# Designing an antibody Fv against a bacterial microcompartment protein

The target is a bacterial microcompartment domain-containing protein from Eubacteriales.

Target sequence: MAEARIIYNPGKLVMKMFYRKMNQESRKELAERKYDAVGLFQTTVAGVLYYADRVAKTSNVYPVEINGSCPQHIITLAFFGETAAVETAMKMVIQEEKERKNRLI

Starting Fv, with heavy (HC) and light (LC) chains each numbered sequentially: VH: QITLKESGPTLVKPTQTLTLTCTFSGFSLSNSNVGISWIRQPPGKALEWLASISSSDDKDNNPSLKSRLTVTKDTSKNQVVLTMTNMDPVDTATYYCARSRKYFGFIIMFDVWGQGTLVTVSS VL: DIQMTQSPSSLSTSVGDRVTITCRASQGIYDELAWYQQKPGKAPKLLIYAASTLASGVASRFSGSGSGTDFTFTISSLQPEDVATYFCQQSDYDPITFGQGTKLEIK

All structures and outcomes below are computed predictions, unverified by measurement.

## Step 1: HC p.Lys102Leu and p.Phe106Pro

Grafting these CDR-H3 replacements onto the starting design loosens its predicted grip on the target. They remove a charge and an aromatic ring, but neither design can be placed reliably on the target, so contacts offer no explanation. The starting Fv remains the working design.

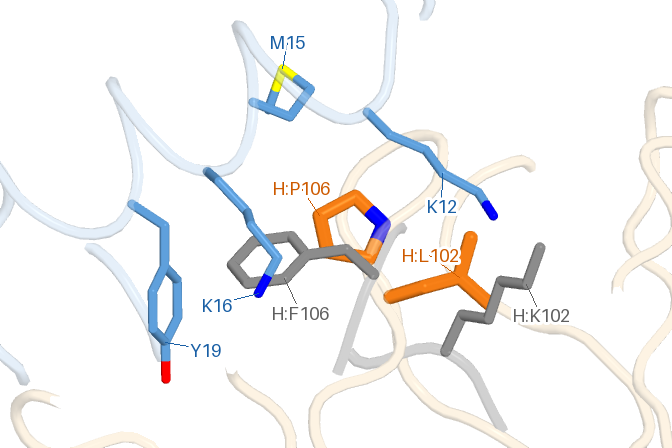
HC p.Phe106Pro and p.Lys102Leu near target Lys12, Met15, Lys16 and Tyr19, with old side chains gray, new ones orange and target residues blue. Only one of the repeated predictions is pictured each time, with dashes for its possible hydrogen bonds; only those that persist from model to model count as bonds in the text.

## Step 2: HC p.Ser30Thr, p.Val34Leu, p.Lys102Leu and p.Phe104Gly

Applied together, these CDR-H1 and CDR-H3 replacements are predicted to be roughly neutral for binding. The binding geometry stays uncertain, and none is kept.

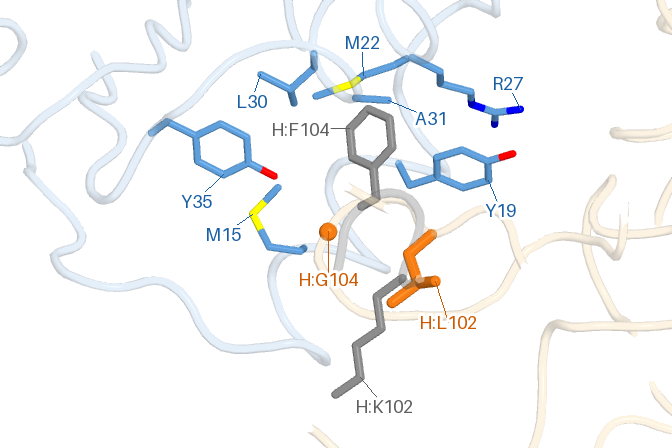
HC p.Phe104Gly and p.Lys102Leu with target Met15, Tyr19, Arg27 and Leu30.

## Step 3: LC p.Glu32Val

Predicted affinity increases greatly following LC p.Glu32Val in CDR-L1, and the variant becomes the working design. The Fv now adopts a defined pose, although LC Val32 itself makes no persistent target contact. The benefit may come from removing a carboxylate that would be costly to bury or would crowd the acidic LC Asp31 and Asp92.

In this pose, those aspartates form salt bridges with target Arg27 and Lys16, respectively, while HC Phe104 and Phe106 rest against target Met15 and Tyr19.

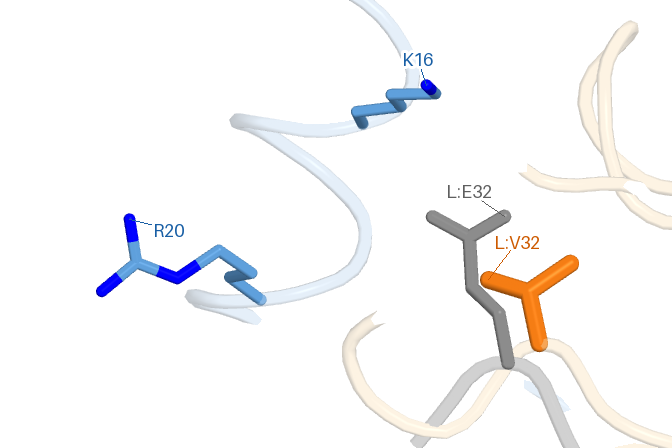
LC p.Glu32Val with target Lys16 and Arg20.

## Step 4: HC p.Phe104Met

For HC p.Phe104Met, predicted binding is lower. The CDR-H3 phenylalanine lies against target Met15, Tyr19, Met22, Arg27, Leu30 and Ala31, whereas methionine misses Arg27 and Ala31. Target Glu32 also loses its salt bridge to HC Arg101 and hydrogen bond to HC Tyr103, and LC Asp92 loses its bridge to target Lys16. A rigid ring may brace the interface better than a flexible chain. Phenylalanine stays.

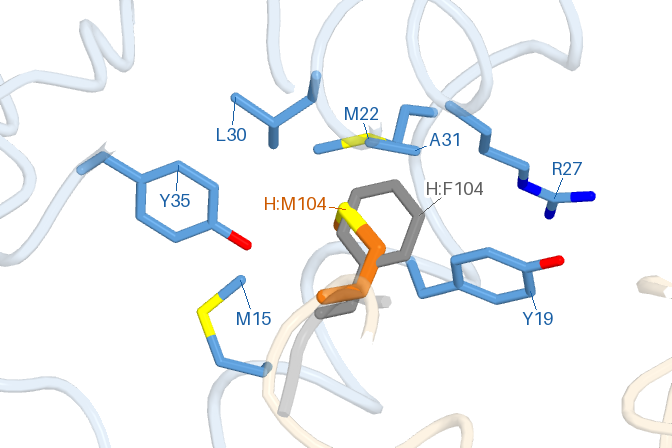
HC p.Phe104Met with target Met15, Tyr19, Met22, Arg27, Leu30 and Ala31.

## Step 5: HC p.Ser55Gly, p.Phe104Met and p.Ile107Leu; LC p.Asp92Glu

Grafting this set onto the working design weakens its modelled grip, so it is dropped. HC Met104 reaches target Phe18 but misses Ala31, and HC Leu107 only grazes target Tyr19, against which isoleucine packs. HC position 55, in CDR-H2, makes no lasting contact either way.

LC Glu92, in CDR-L3, adds a salt bridge to target Arg20, and HC Tyr103 gains packing, but both polar links to target Glu32 vanish. The gains apparently cannot offset the losses.

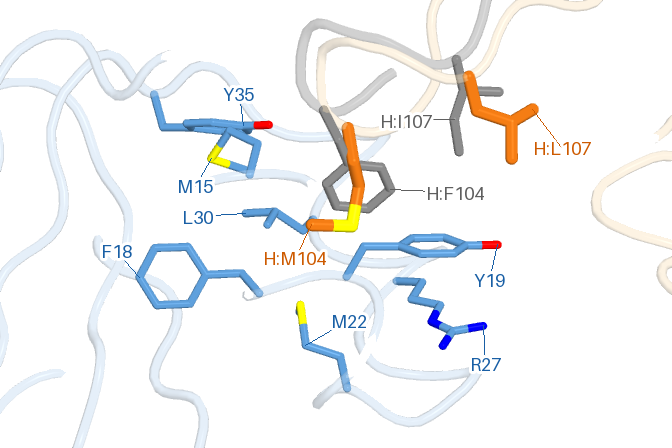
HC p.Phe104Met and p.Ile107Leu with target Met15, Phe18, Tyr19 and Arg27.

## Step 6: HC p.Ser32Arg and p.Ile108Tyr

Applied to the working design, this pair is predicted to be detrimental and is discarded. Neither position, in CDR-H1 and CDR-H3 respectively, holds a target contact before or after. LC Ser52 gains a hydrogen bond to target Gln24, and the LC Asp92 salt bridge moves from target Lys16 to Arg20. These shifts do not clearly explain the decline.

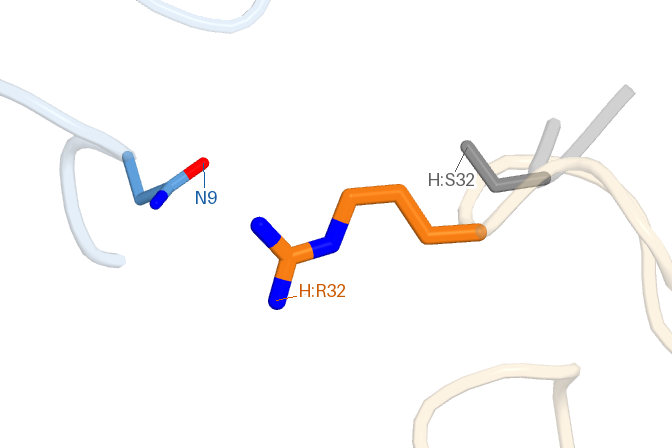
HC p.Ser32Arg with target Asn9.

## Step 7: HC p.Asn33Asp, p.Phe106Asp and p.Ile107Leu; LC p.Asp92Lys

Computed affinity decreases sharply following these replacements, and the pose becomes uncertain. In the working design, HC Phe106 covers target Lys12, Met15, Lys16 and Tyr19, a surface aspartate is poorly suited to fill. LC Lys92 would also put a positive charge where aspartate pairs with target Lys16. Either could hurt, but neither is tested alone. The set is rejected.

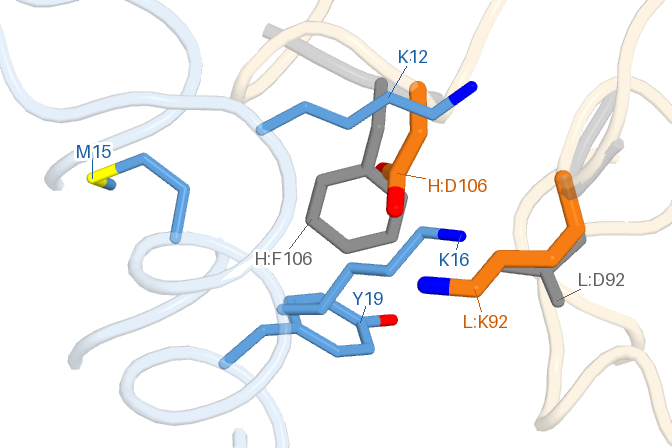
HC p.Phe106Asp and LC p.Asp92Lys, overlaid on the earlier pose, with target Lys12, Met15, Lys16 and Tyr19.

## Step 8: HC p.Phe106Tyr and p.Ile107Leu; LC p.Tyr30Asp and p.Ser91Trp

For this combination, predicted binding is much lower, with no reliable pose. LC Asp30 removes a ring that leans on target Arg20, while LC Trp91 adds bulk where serine just reaches target Lys12. The HC replacements alter two residues lying against target Tyr19. Lost packing and crowding are both plausible, and nothing is retained.

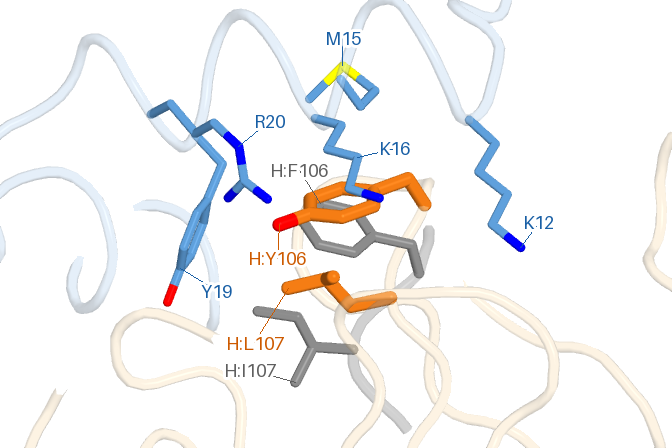
HC p.Phe106Tyr and p.Ile107Leu with target Met15, Lys16 and Tyr19.

## Step 9: LC p.Ser91Glu and p.Asp92Glu

Grafting these glutamates into CDR-L3 greatly loosens the predicted grip, and both are dropped. LC Glu91 finds no stable partner, and LC Glu92 bridges to target Arg20 instead of Lys16. HC Arg101 and Tyr103 release target Glu32, and HC Phe104 leaves target Ala31. Acids might seem suited to this basic patch, but longer side chains may shift the whole Fv.

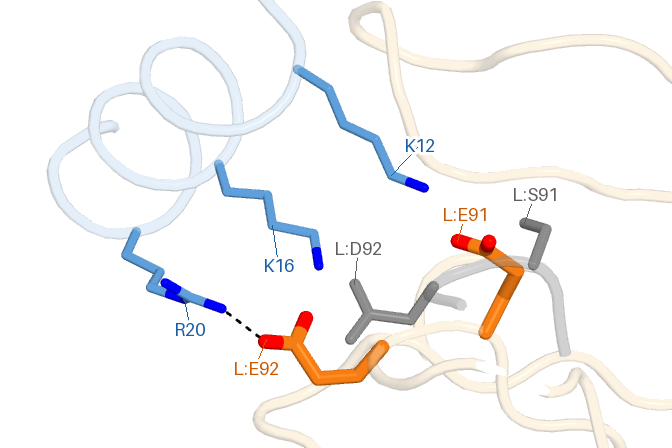
LC p.Asp92Glu and p.Ser91Glu with target Lys12, Lys16 and Arg20.

## Step 10: LC p.Tyr30Arg, p.Asp31Gly, p.Asp92Leu and p.Asp94Ser

Applied together, these replacements are predicted to be strongly detrimental, leaving no dependable pose. They remove three acids, including the partners of target Arg27 and Lys16, and introduce arginine near target Arg20. Charge complementarity probably suffers. The working design stands.

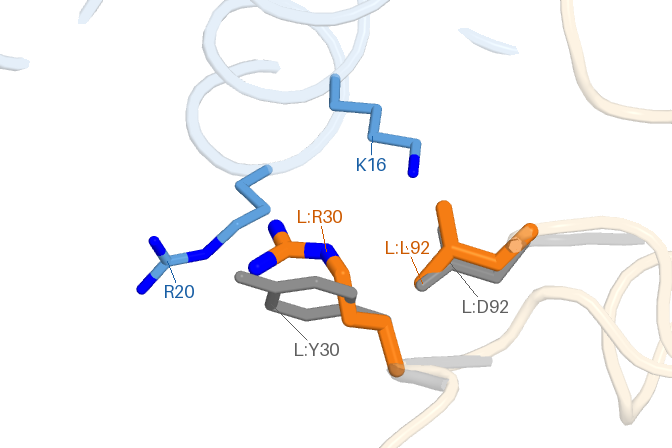
LC p.Tyr30Arg and p.Asp92Leu, overlaid on the earlier pose, with target Lys16 and Arg20.

## Step 11: HC p.Asn31Thr and p.Ile108Tyr

Predicted affinity increases following this pair, and both replacements enter the working design. Neither position steadily touches the target, although LC Asp92 gains a salt bridge to target Arg20, so the effect is presumably indirect. HC Tyr108 also appears in step 6, suggesting that the accompanying CDR-H1 replacement matters.

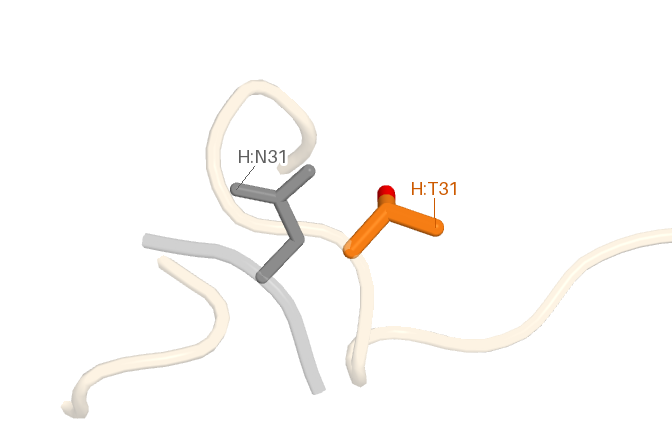
HC p.Asn31Thr, with no target residue close enough to show.

## Step 12: HC p.Tyr103Lys and p.Phe106Leu

For these CDR-H3 replacements, modelled binding is much lower, and the pose is unresolved. In the working design, HC Tyr103 packs against target Ala31 and hydrogen-bonds to target Glu32, while HC Phe106 meets target Lys12, Lys16 and Tyr19. Lysine offers a complementary charge and leucine remains hydrophobic, but together they seem unable to replace the rings. Both aromatics stay.

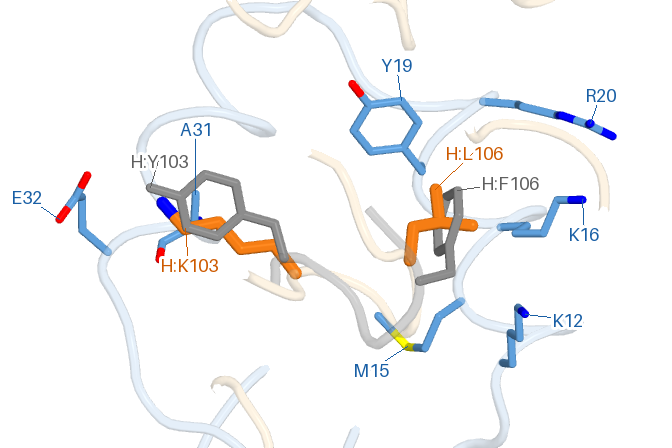
HC p.Phe106Leu and p.Tyr103Lys with target Lys16, Tyr19, Ala31 and Glu32.

## Step 13: LC p.Tyr30His, p.Asp31Glu, p.Thr53Ser and p.Asp92Ser

Grafting this set onto the working design greatly weakens its expected grip. LC His30 still meets target Arg20, and LC Glu31 keeps the bridge to target Arg27 but stops packing against Tyr19. LC Ser92 loses the bridge to target Arg20 and the backbone hydrogen bond to Lys16, while LC Ser53 in CDR-L2 makes only glancing contact. New contacts elsewhere, including a bridge from HC Asp60 to target Lys12, appear insufficient, and the set is discarded.

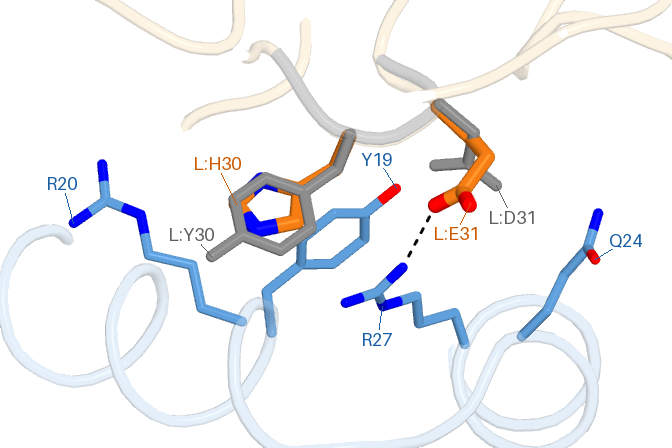
LC p.Asp31Glu and p.Tyr30His, with the old binder overlaid on the new pose, beside target Tyr19, Arg20 and Arg27.

## Step 14: HC p.Phe104Ile and p.Phe106Tyr; LC p.Tyr30Leu and p.Asp92Ser

Applied to the working design, this combination is predicted to be highly detrimental and is not kept. It alters three packing rings and removes the acid paired with target Arg20. With no trustworthy pose, the loss cannot be assigned to any one replacement.

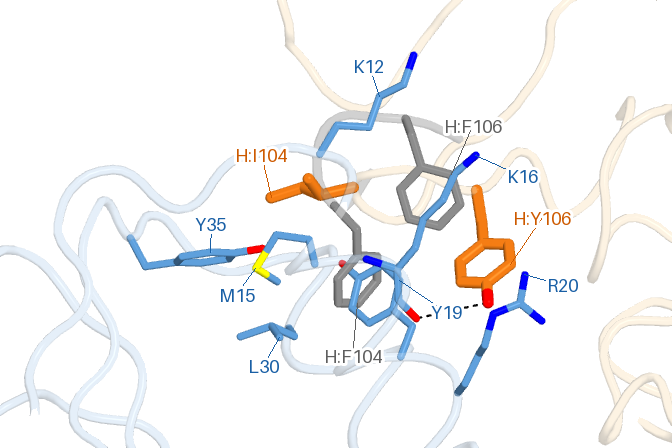
HC p.Phe104Ile and p.Phe106Tyr with target Met15, Lys16, Tyr19 and Leu30.

## Step 15: HC p.Ser32Arg, p.Asn33Val and p.Val34Leu; LC p.Tyr30Phe

Computed affinity increases following these replacements, and all are carried forward. LC Tyr30 packs only against target Arg20, whereas phenylalanine also reaches target Tyr19 and Arg27, perhaps settling closer without the hydroxyl. Among the CDR-H1 replacements, only HC Val33 brushes the target, at Ala31. HC Tyr103 also gains packing against target Glu32, so either chain could supply the benefit.

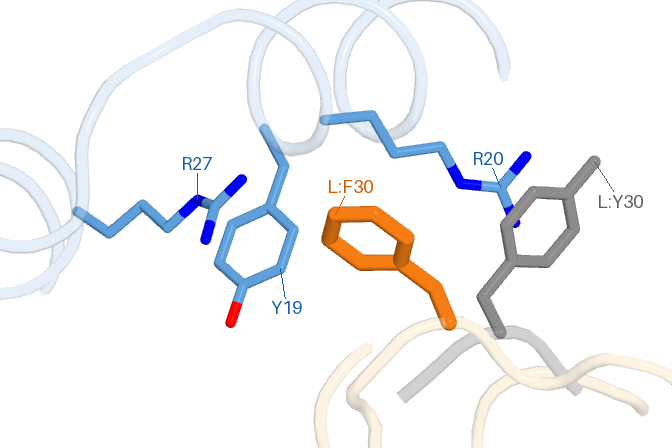
LC p.Tyr30Phe with target Tyr19, Arg20 and Arg27.

## Step 16: HC p.Tyr103Lys and p.Phe104Trp

For this pair, predicted binding is much lower. HC Lys103 only skims target Ala31 and Glu32, losing tyrosine's packing and hydrogen bond without forming a salt bridge. HC Trp104 gains target Met22 but gives up Ala31. Both may loosen this edge of the interface, and neither is adopted.

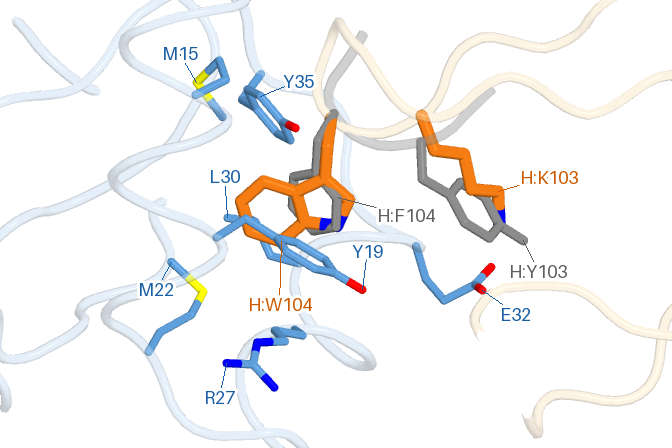
HC p.Phe104Trp and p.Tyr103Lys with target Tyr19, Met22, Leu30 and Glu32.

## Step 17: HC p.Phe104Trp

Grafting HC p.Phe104Trp alone onto the working design greatly loosens its predicted grip. Tryptophan keeps all of phenylalanine's partners, adds target Phe18 and Met22, and hydrogen-bonds to the backbone of target Arg27. These contacts do not explain the loss, though the larger ring may fit only with strain. Phenylalanine is retained.

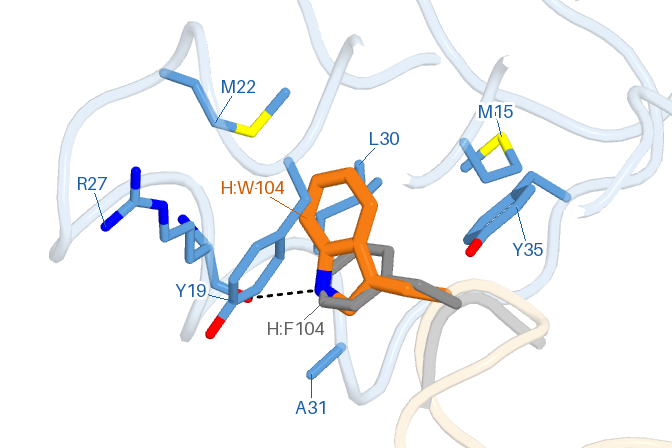
HC p.Phe104Trp with target Met15, Tyr19, Met22, Arg27, Leu30 and Ala31.

## The resulting design

The best design comes from step 15. It carries HC p.Asn31Thr, p.Ser32Arg, p.Asn33Val, p.Val34Leu and p.Ile108Tyr, with LC p.Tyr30Phe and p.Glu32Val. Its predicted binding is far better than that of the starting Fv, and its interface is modelled with moderate confidence.

Final sequence: VH: QITLKESGPTLVKPTQTLTLTCTFSGFSLSTRVLGISWIRQPPGKALEWLASISSSDDKDNNPSLKSRLTVTKDTSKNQVVLTMTNMDPVDTATYYCARSRKYFGFIYMFDVWGQGTLVTVSS VL: DIQMTQSPSSLSTSVGDRVTITCRASQGIFDVLAWYQQKPGKAPKLLIYAASTLASGVASRFSGSGSGTDFTFTISSLQPEDVATYFCQQSDYDPITFGQGTKLEIK

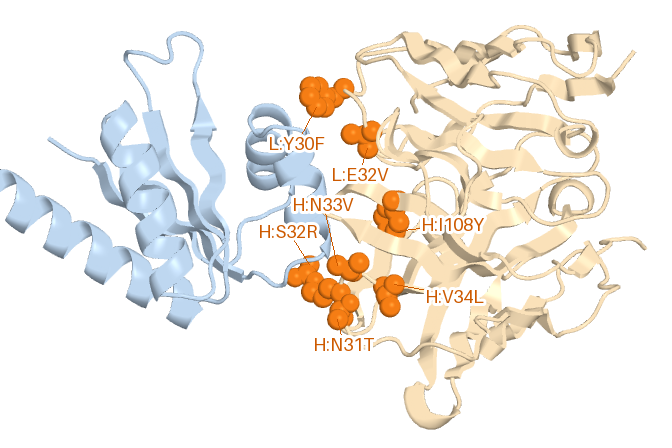
The final complex, with the target pale blue, the binder pale orange and side chains that differ from the start as orange spheres.

## What this target wants from a binder

The predictions favor hydrophobic packing around target Tyr19, supplied by HC Phe104, Phe106 and Ile107 and LC Phe30. The evidence is clearest at HC position 104, where phenylalanine outperforms both methionine and tryptophan.

Polar contacts surround this core. LC Asp31 pairs with target Arg27, LC Asp92 with target Lys16 and Arg20, and LC Ser52 with target Gln24, while HC Arg101 and Tyr103 hold target Glu32. At LC position 32, uncharged valine is strongly preferred to glutamate.

The predictions disfavor combinations that remove or lengthen those LC aspartates, or replace the rings at HC positions 103 and 106. Neither extra negative charge nor extra contacts reliably improve modelled binding, which appears to depend on side chains of matching size and shape.